# Designing a minibinder against an exposed strand of HypA

An exposed β-strand poses an awkward chemical problem. Its backbone offers hydrogen bonds to almost any strand that lines up beside it, so selectivity has to come from side chains. At this site on the hydrogenase maturation factor HypA from Bacteroidota, those side chains mix greasy isoleucines with charged lysines, and a neighbouring helix presents a similar blend.

Target sequence: MHELSVVTSIVKIVQQEVDKIKGKSVLELYLEIGKLSGVEMSSFYFVWPQCINGNILSNTKLFVEEPEGKARCAECETEFYIEKSFDSCPNCKSPFKEIIAGRELKIKKIIIK

Starting binder, 63 residues: LTVRVYRQGGLYYAVAIRRRRREDADPDDEGEDAYYTVVYFAINPSALEALREVLELVREDEQ

This is the structural model for those sequences.
Amino acid sequence: MHELSVVTSIVKIVQQEVDKIKGKSVLELYLEIGKLSGVEMSSFYFVWPQCINGNILSNTKLFVEEPEGKARCAECETEFYIEKSFDSCPNCKSPFKEIIAGRELKIKKIIIK
Amino acid sequence: LTVRVYRQGGLYYAVAIRRRRREDADPDDEGEDAYYTVVYFAINPSALEALREVLELVREDEQ
């Protein structure tokens, strides 16, 4: 869980990238946080302003995409959207599947000045 | 355009870095304030796919 740890890690990664290019500030930050990532979004948004106070992200516009969960059936290879890990394949009813989307937890793009 | 690819934790990270001129910059302003940098990220178990994804992100931002 630990949305605080997630935001802290993001701050560190962004600071590293800013340092590499000798940037001065971050104007915009784009994240992908999938619905199967384990991040509770209301908690994420609650801690975000507290975690960015006084650091490189303090004046940054935040944009977040929340990709839906998607799986591929292990039996028939049908691709389907899921909300829960135990959802079965709509084609053959198999519970066995590979998660192919929705576990994203990453930085997509940073705009640095 | 600068691109780097590295592996960490069994995944490949492709990072593309592009410097762009601000649209609202004074035409006479040649200083650093007229520019900004965009850093794009893509992650994939395949290095080639990570690279392809990051380059597509760059392409999508172009006019």

In the starting model, the binder's third strand paired with the target through backbone hydrogen bonds from Thr37, Val39 and Phe41 to target Ile112, Ile110 and Lys108, respectively. The binder's helix lay over the lysines of that target strand.

All structures and outcomes here are computational predictions, unconfirmed by experiment. Each candidate was made from, and compared with, the best design so far, called the parent.

## 1. V39M

V39M was predicted to be neutral. In the middle of the binder's pairing strand, methionine kept the backbone bond to target Ile110 and reached target Glu17, Ile21 and Ile112. Meanwhile, binder Ile17 lost contact with target Ile21, so the longer side chain may have traded one contact for another. The parent was retained.

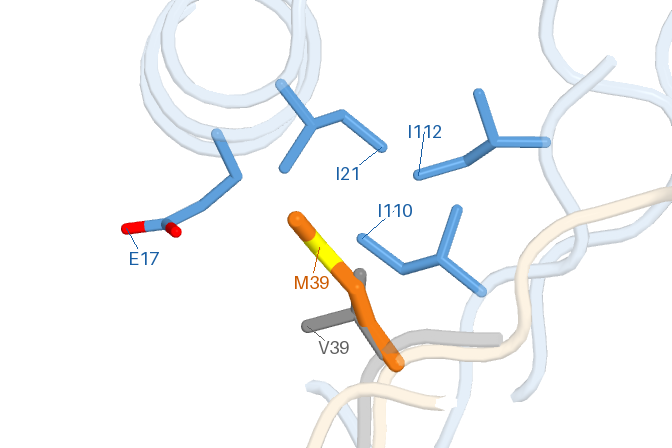
V39M beside target Glu17, Ile21, Ile110 and Ile112, with the old side chain gray, the new one orange and target residues blue. In every panel, a dashed line is a polar contact in that particular model; only those that persist from model to model count as bonds in the text.

## 2. L57E

L57E left predicted binding about the same and was not kept. On the binder's helix, glutamate rested against target Lys108 as leucine had. Despite the opposite charges, no salt bridge appeared.

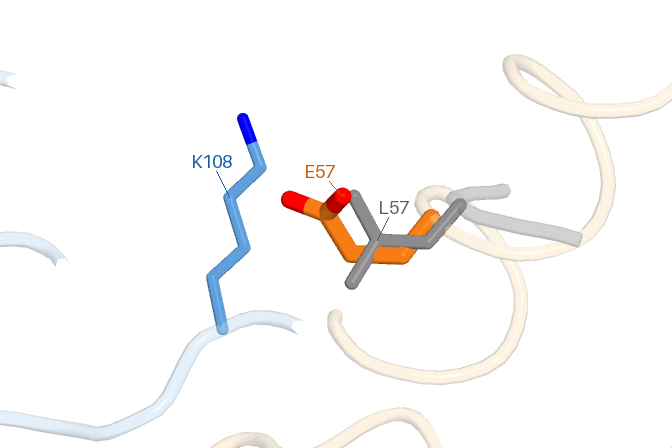
L57E next to target Lys108.

## 3. F41K

F41K was predicted to weaken binding. Binder Phe41 had touched target Glu17, Ile107 and Ile110. Lysine kept the backbone bond and formed a salt bridge with Glu17, but gave up both isoleucines, while binder Ile43 lost target Lys106. The ion pair apparently could not make up for the lost hydrophobic contact, and the replacement was dropped.

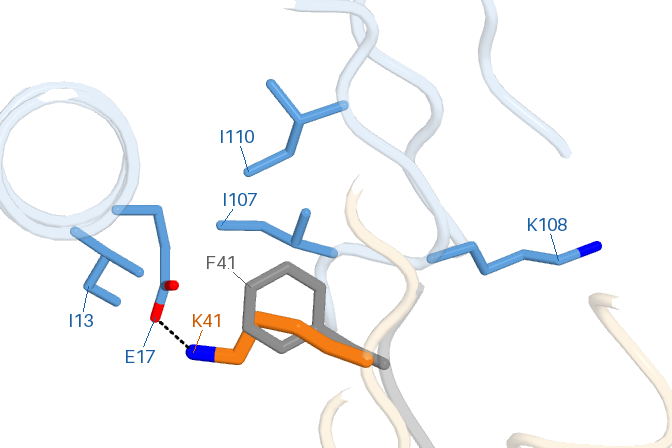
F41K among target Ile13, Glu17, Ile107, Lys108 and Ile110.

## 4. R22F

With R22F, the modelled interaction got stronger. Arg22, in a binder loop, had placed its positive charge near target Lys113. Phenylalanine instead lay against that lysine and target Leu27. Relief of repulsion and new nonpolar contact probably both helped. This candidate became the parent.

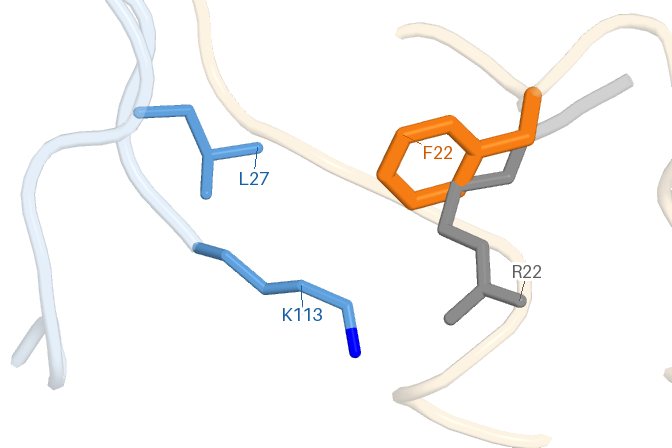
R22F with target Leu27 and Lys113.

## 5. V39M

On the new parent, V39M was again predicted to be neutral. Methionine reached target Glu17, Ile21 and Ile112 as before, and binder Asp33 gained a hydrogen bond involving the backbone with target Lys113. However, binder Ile17 lost target Ile21, and binder Arg4 lost its salt bridge to target Glu17. Gains and losses seemed to cancel, so valine stayed.

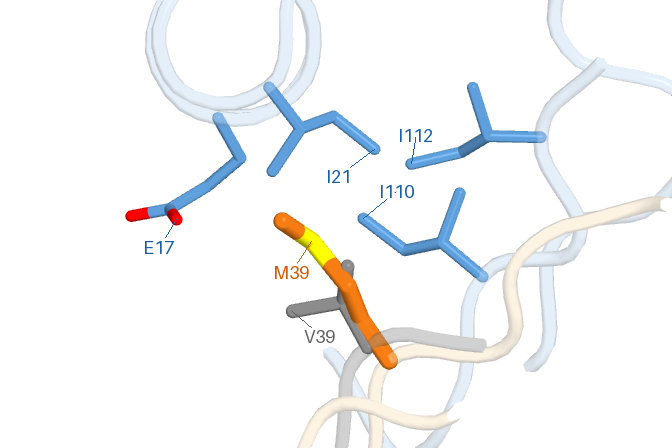
V39M near target Glu17, Ile21, Ile110 and Ile112.

## 6. F41L

F41L was predicted to be beneficial. Leucine held on to target Ile107 and the backbone bond to target Lys108, while giving up the ring's contacts with target Glu17 and Ile110. Binder Ile17 also lost target Ile21.

The gains lay on the binder's first strand, where Tyr6 hydrogen-bonded to target Glu17 and Lys20, and Gln8 to target Gln16. A smaller hydrophobic side chain may have let that strand settle against the target helix while preserving the Ile107 contact that lysine had lost. Leu41 was carried forward.

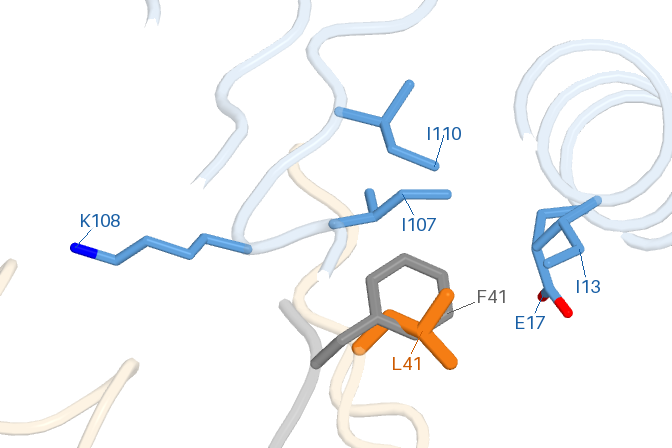
F41L among target Ile13, Glu17, Ile107, Lys108 and Ile110.

## 7. R4E/Y36I

The R4E/Y36I candidate was predicted to bind worse. On the binder's first strand, Arg4 had paired with target Glu17 while sitting near the like charge of target Lys20; glutamate paired with Lys20 instead. On the third strand, isoleucine kept tyrosine's contact with target Ile111 and added target Lys113, to which binder Asp33 also gained a hydrogen bond.

These contacts did not explain the decline, and neither replacement could be blamed individually. Both were discarded.

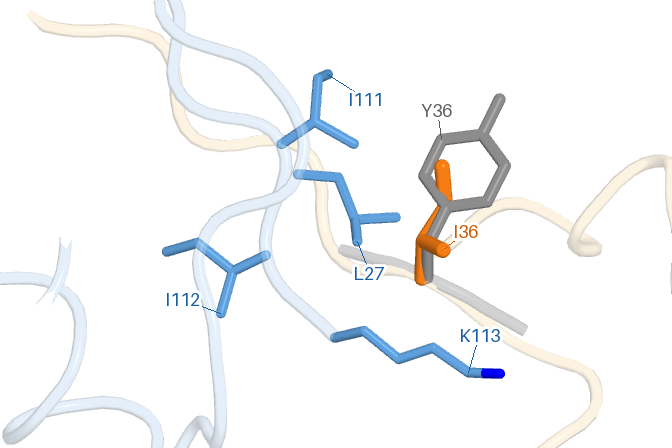
Y36I with target Leu27, Ile111, Ile112 and Lys113.

## 8. T37S/Y40W

Together, T37S/Y40W were predicted to strengthen binding. Both lay on the binder's pairing strand. Serine kept the backbone bond to target Ile112 but lost threonine's contact with target Ile21. Tryptophan lay against target Lys109 as tyrosine had, perhaps covering more of its hydrocarbon stem.

Elsewhere, binder Tyr13 met target Ile13, binder Val39 lost side-chain contact with target Ile110, and binder Arg4 left both target Glu17 and Lys20. The pair entered the parent, although the benefit could not be assigned to either replacement.

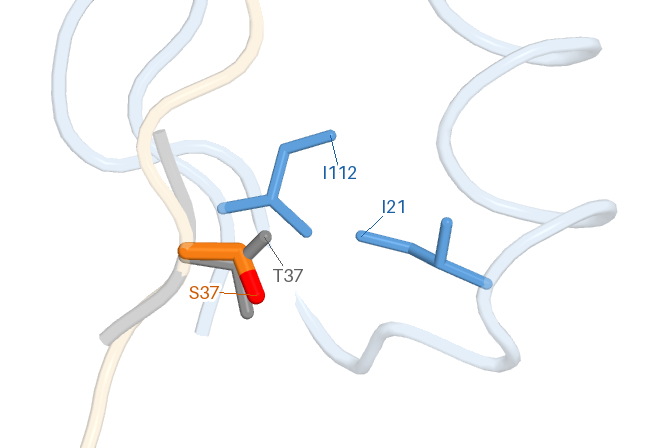
T37S beside target Ile21 and Ile112.

## 9. V39Y

V39Y was predicted to be strongly deleterious and was rejected. Binder Val39 had touched target Ile112 and bonded to the backbone of target Ile110. Tyrosine kept both, added contact with target Glu17, Ile21 and Ile110, and hydrogen-bonded to Glu17, but binder Tyr13 lost target Ile13.

More contacts did not mean a better fit. A rigid ring may have wedged the surfaces apart where flexible methionine, in earlier parents, could adapt.

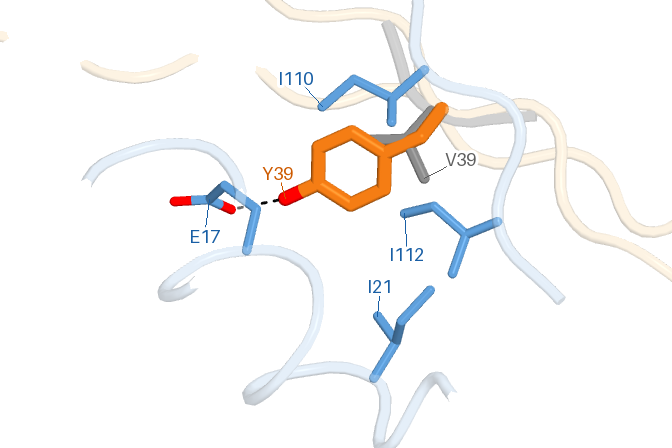
V39Y against target Glu17, Ile21, Ile110 and Ile112.

## 10. V39A/D61S

With V39A/D61S, the modelled interaction got much weaker. Alanine kept the backbone bond and touched target Ile110 rather than Ile112. On the binder's helix, serine abandoned the contact and salt bridge that Asp61 had made with target Lys109.

Binder Tyr6, Gln8 and Phe22 also lost contacts with target Lys20, Gln16 and Leu27, respectively, while binder Arg4 returned to target Glu17 and Lys20. An underfilled position 39, the missing ion pair or both could have been responsible. The parent stood.

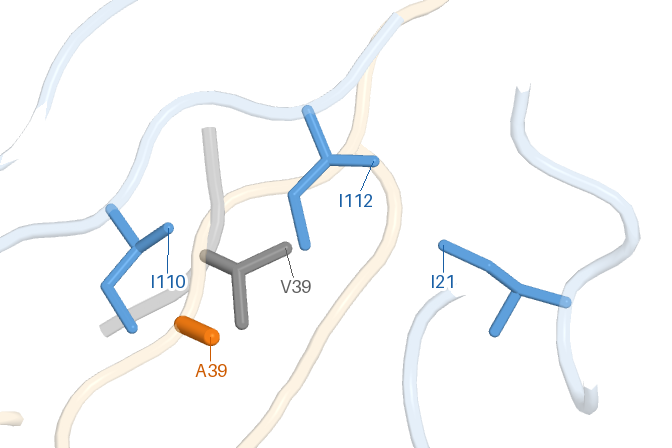
V39A near target Ile21, Ile110 and Ile112.

## 11. R4L

R4L was predicted to be neutral. In this parent, binder Arg4 only grazed target Ile21, and leucine made no lasting contact, so there was probably little to lose. Arginine was retained.

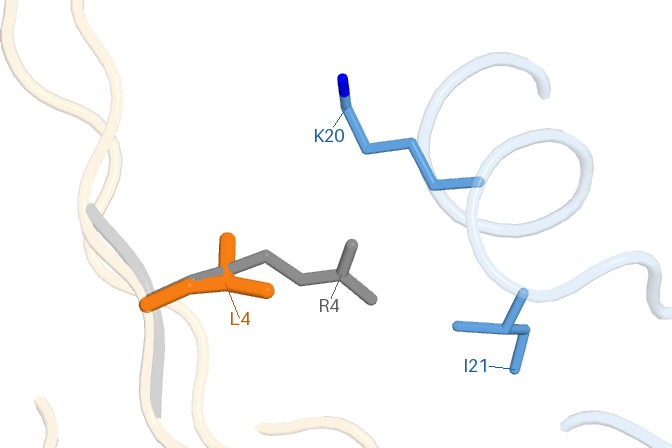
R4L near target Lys20 and Ile21.

## 12. F22R/V39Y

F22R/V39Y was predicted to bind far worse and was set aside. Arginine gave up the binder loop's contacts with target Leu27 and Lys113 and restored the like-charge pairing with that lysine. Tyr39 kept its backbone bond and touched target Ile110 as well as Ile112, while binder Tyr13 again lost target Ile13. V39Y alone had already caused a large predicted loss, so the arginine's share was unclear.

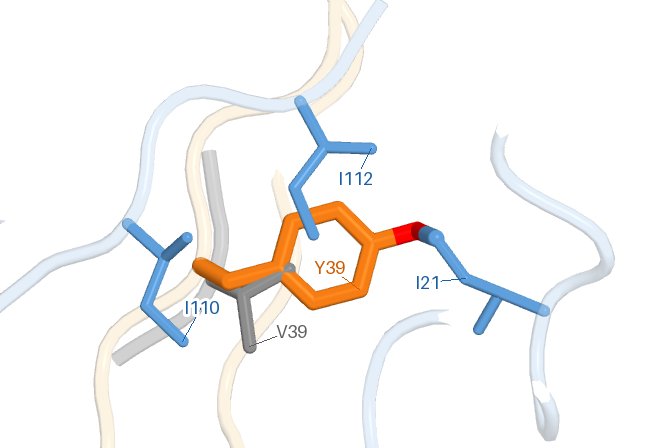
V39Y beside target Ile21, Ile110 and Ile112.

## 13. V38W/L41V

The V38W/L41V pair was predicted to weaken binding sharply. On the binder's pairing strand, tryptophan touched target Lys109 and Ile111, just as Val38 had. Valine at 41 kept the backbone bond but no longer reached target Ile107, and binder Arg4 moved back to target Glu17 and Lys20.

Losing Ile107 echoed F41K, although excess bulk at 38 could also have mattered. Neither replacement was kept.

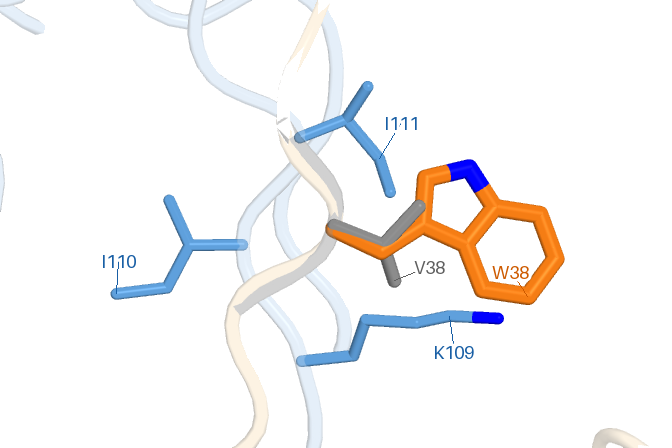
V38W with target Lys109, Ile110 and Ile111.

## 14. Y13H

Y13H made no real difference to predicted binding. Tyr13, on the binder's second strand, had touched target Ile13, whereas histidine found no steady partner. That contact thus seemed dispensable, and its loss alone was unlikely to explain the V39Y results. The parent was unchanged.

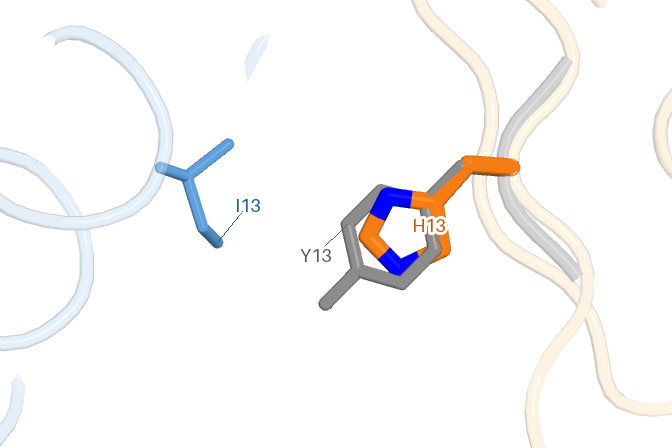
Y13H near target Ile13.

## 15. F22L

For F22L, the predicted effect was neutral. Leucine in the binder loop still lay against target Lys113 but no longer reached target Leu27. This suggested that the earlier gain owed more to putting an uncharged, hydrophobic group beside the lysine than to aromaticity or the Leu27 contact. Phenylalanine stayed.

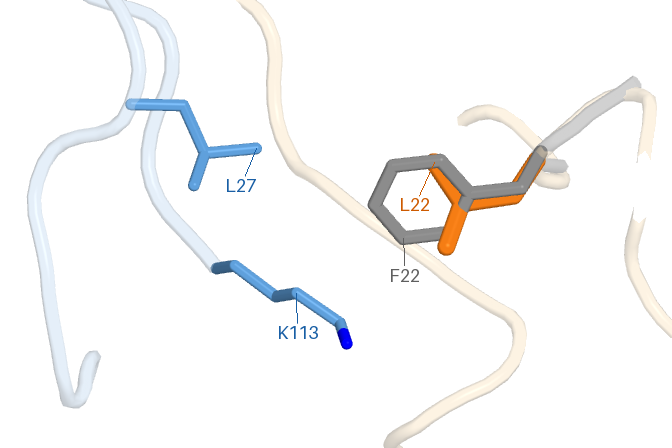
F22L with target Leu27 and Lys113.

## 16. V38F/V39W

V38F/V39W was predicted to be severely deleterious. The binder's two valines had fitted against target Lys109, Ile111 and Ile112. With both enlarged, the binder could not be placed reliably, so no new contacts could be trusted. Crowding of the strand pairing was a plausible but unproven cause, and the candidate was dropped.

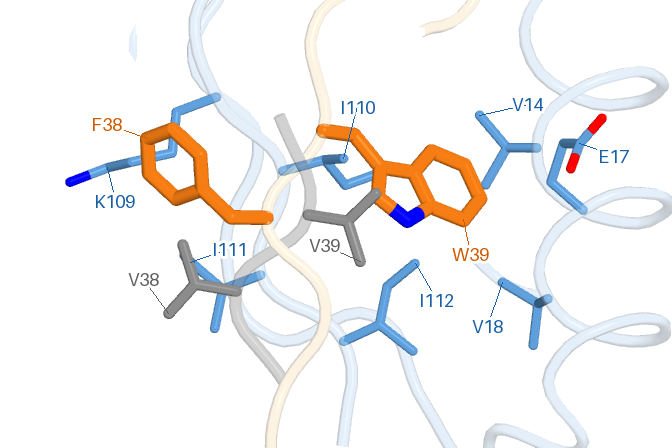
V38F/V39W with target Val14, Glu17, Val18 and the strand from Lys109 to Ile112.

## 17. E53K

E53K was predicted to be neutral and was not adopted. Glu53, on the binder's helix, had formed a salt bridge with target Lys106, while lysine made no persistent contact. That ion pair apparently contributed little, as is common for charges exposed to water.

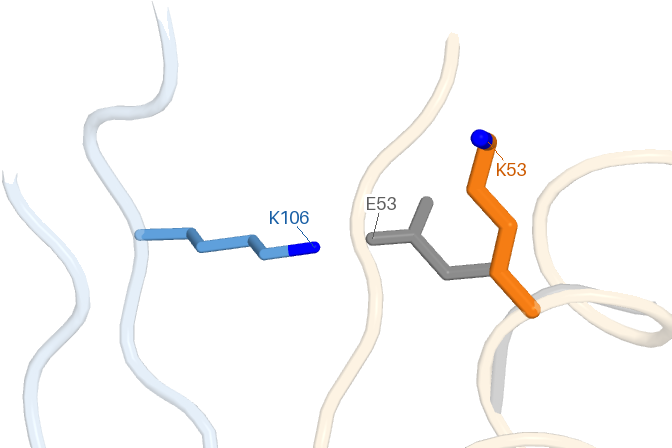
E53K near target Lys106.

## The resulting design

The best design was candidate 8, carrying R22F/T37S/Y40W/F41L. It was predicted to bind far better than the starting design, with a confidently modelled interface.

Final sequence: LTVRVYRQGGLYYAVAIRRRRFEDADPDDEGEDAYYSVVWLAINPSALEALREVLELVREDEQ

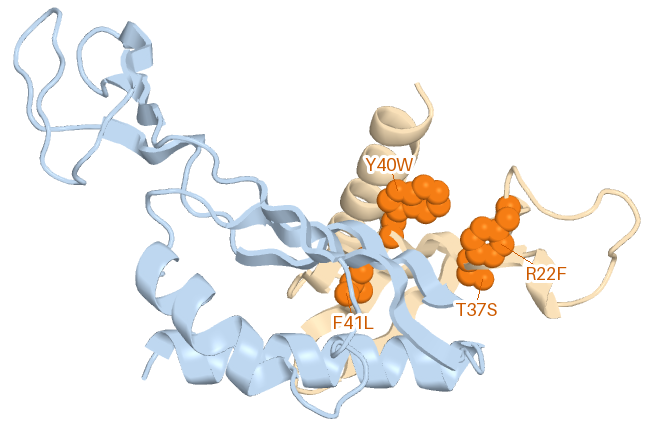
The whole final complex, with the target pale blue, the binder pale orange and side chains that differ from the start shown as orange spheres.

## What this target wants from a binder

The predictions favor a strand that pairs through binder positions 37, 39 and 41 with the backbone of target Ile112, Ile110 and Lys108. At 39, they favor a moderate, nonaromatic hydrophobe: valine served, methionine was tolerated and tyrosine was very costly. At 41, leucine did best, reaching target Ile107 while binder Tyr6 and Gln8 hydrogen-bonded to the target helix. At 22, they favor a hydrophobe such as phenylalanine or leucine beside target Lys113.

Ser37 and Trp40 were supported only as a pair. Val38 and Asp61, both meeting target Lys109, are prudent to keep, although they were changed only alongside other replacements, as was Tyr36. Binder positions 4, 13, 53 and 57 each tolerated a single replacement.

The predictions argue against positive charge at 22 or 41, and against aromatic bulk at 39 and possibly 38. Extra contacts or a new salt bridge did not reliably improve modelled binding; side-chain fit along the paired strand appeared to matter more.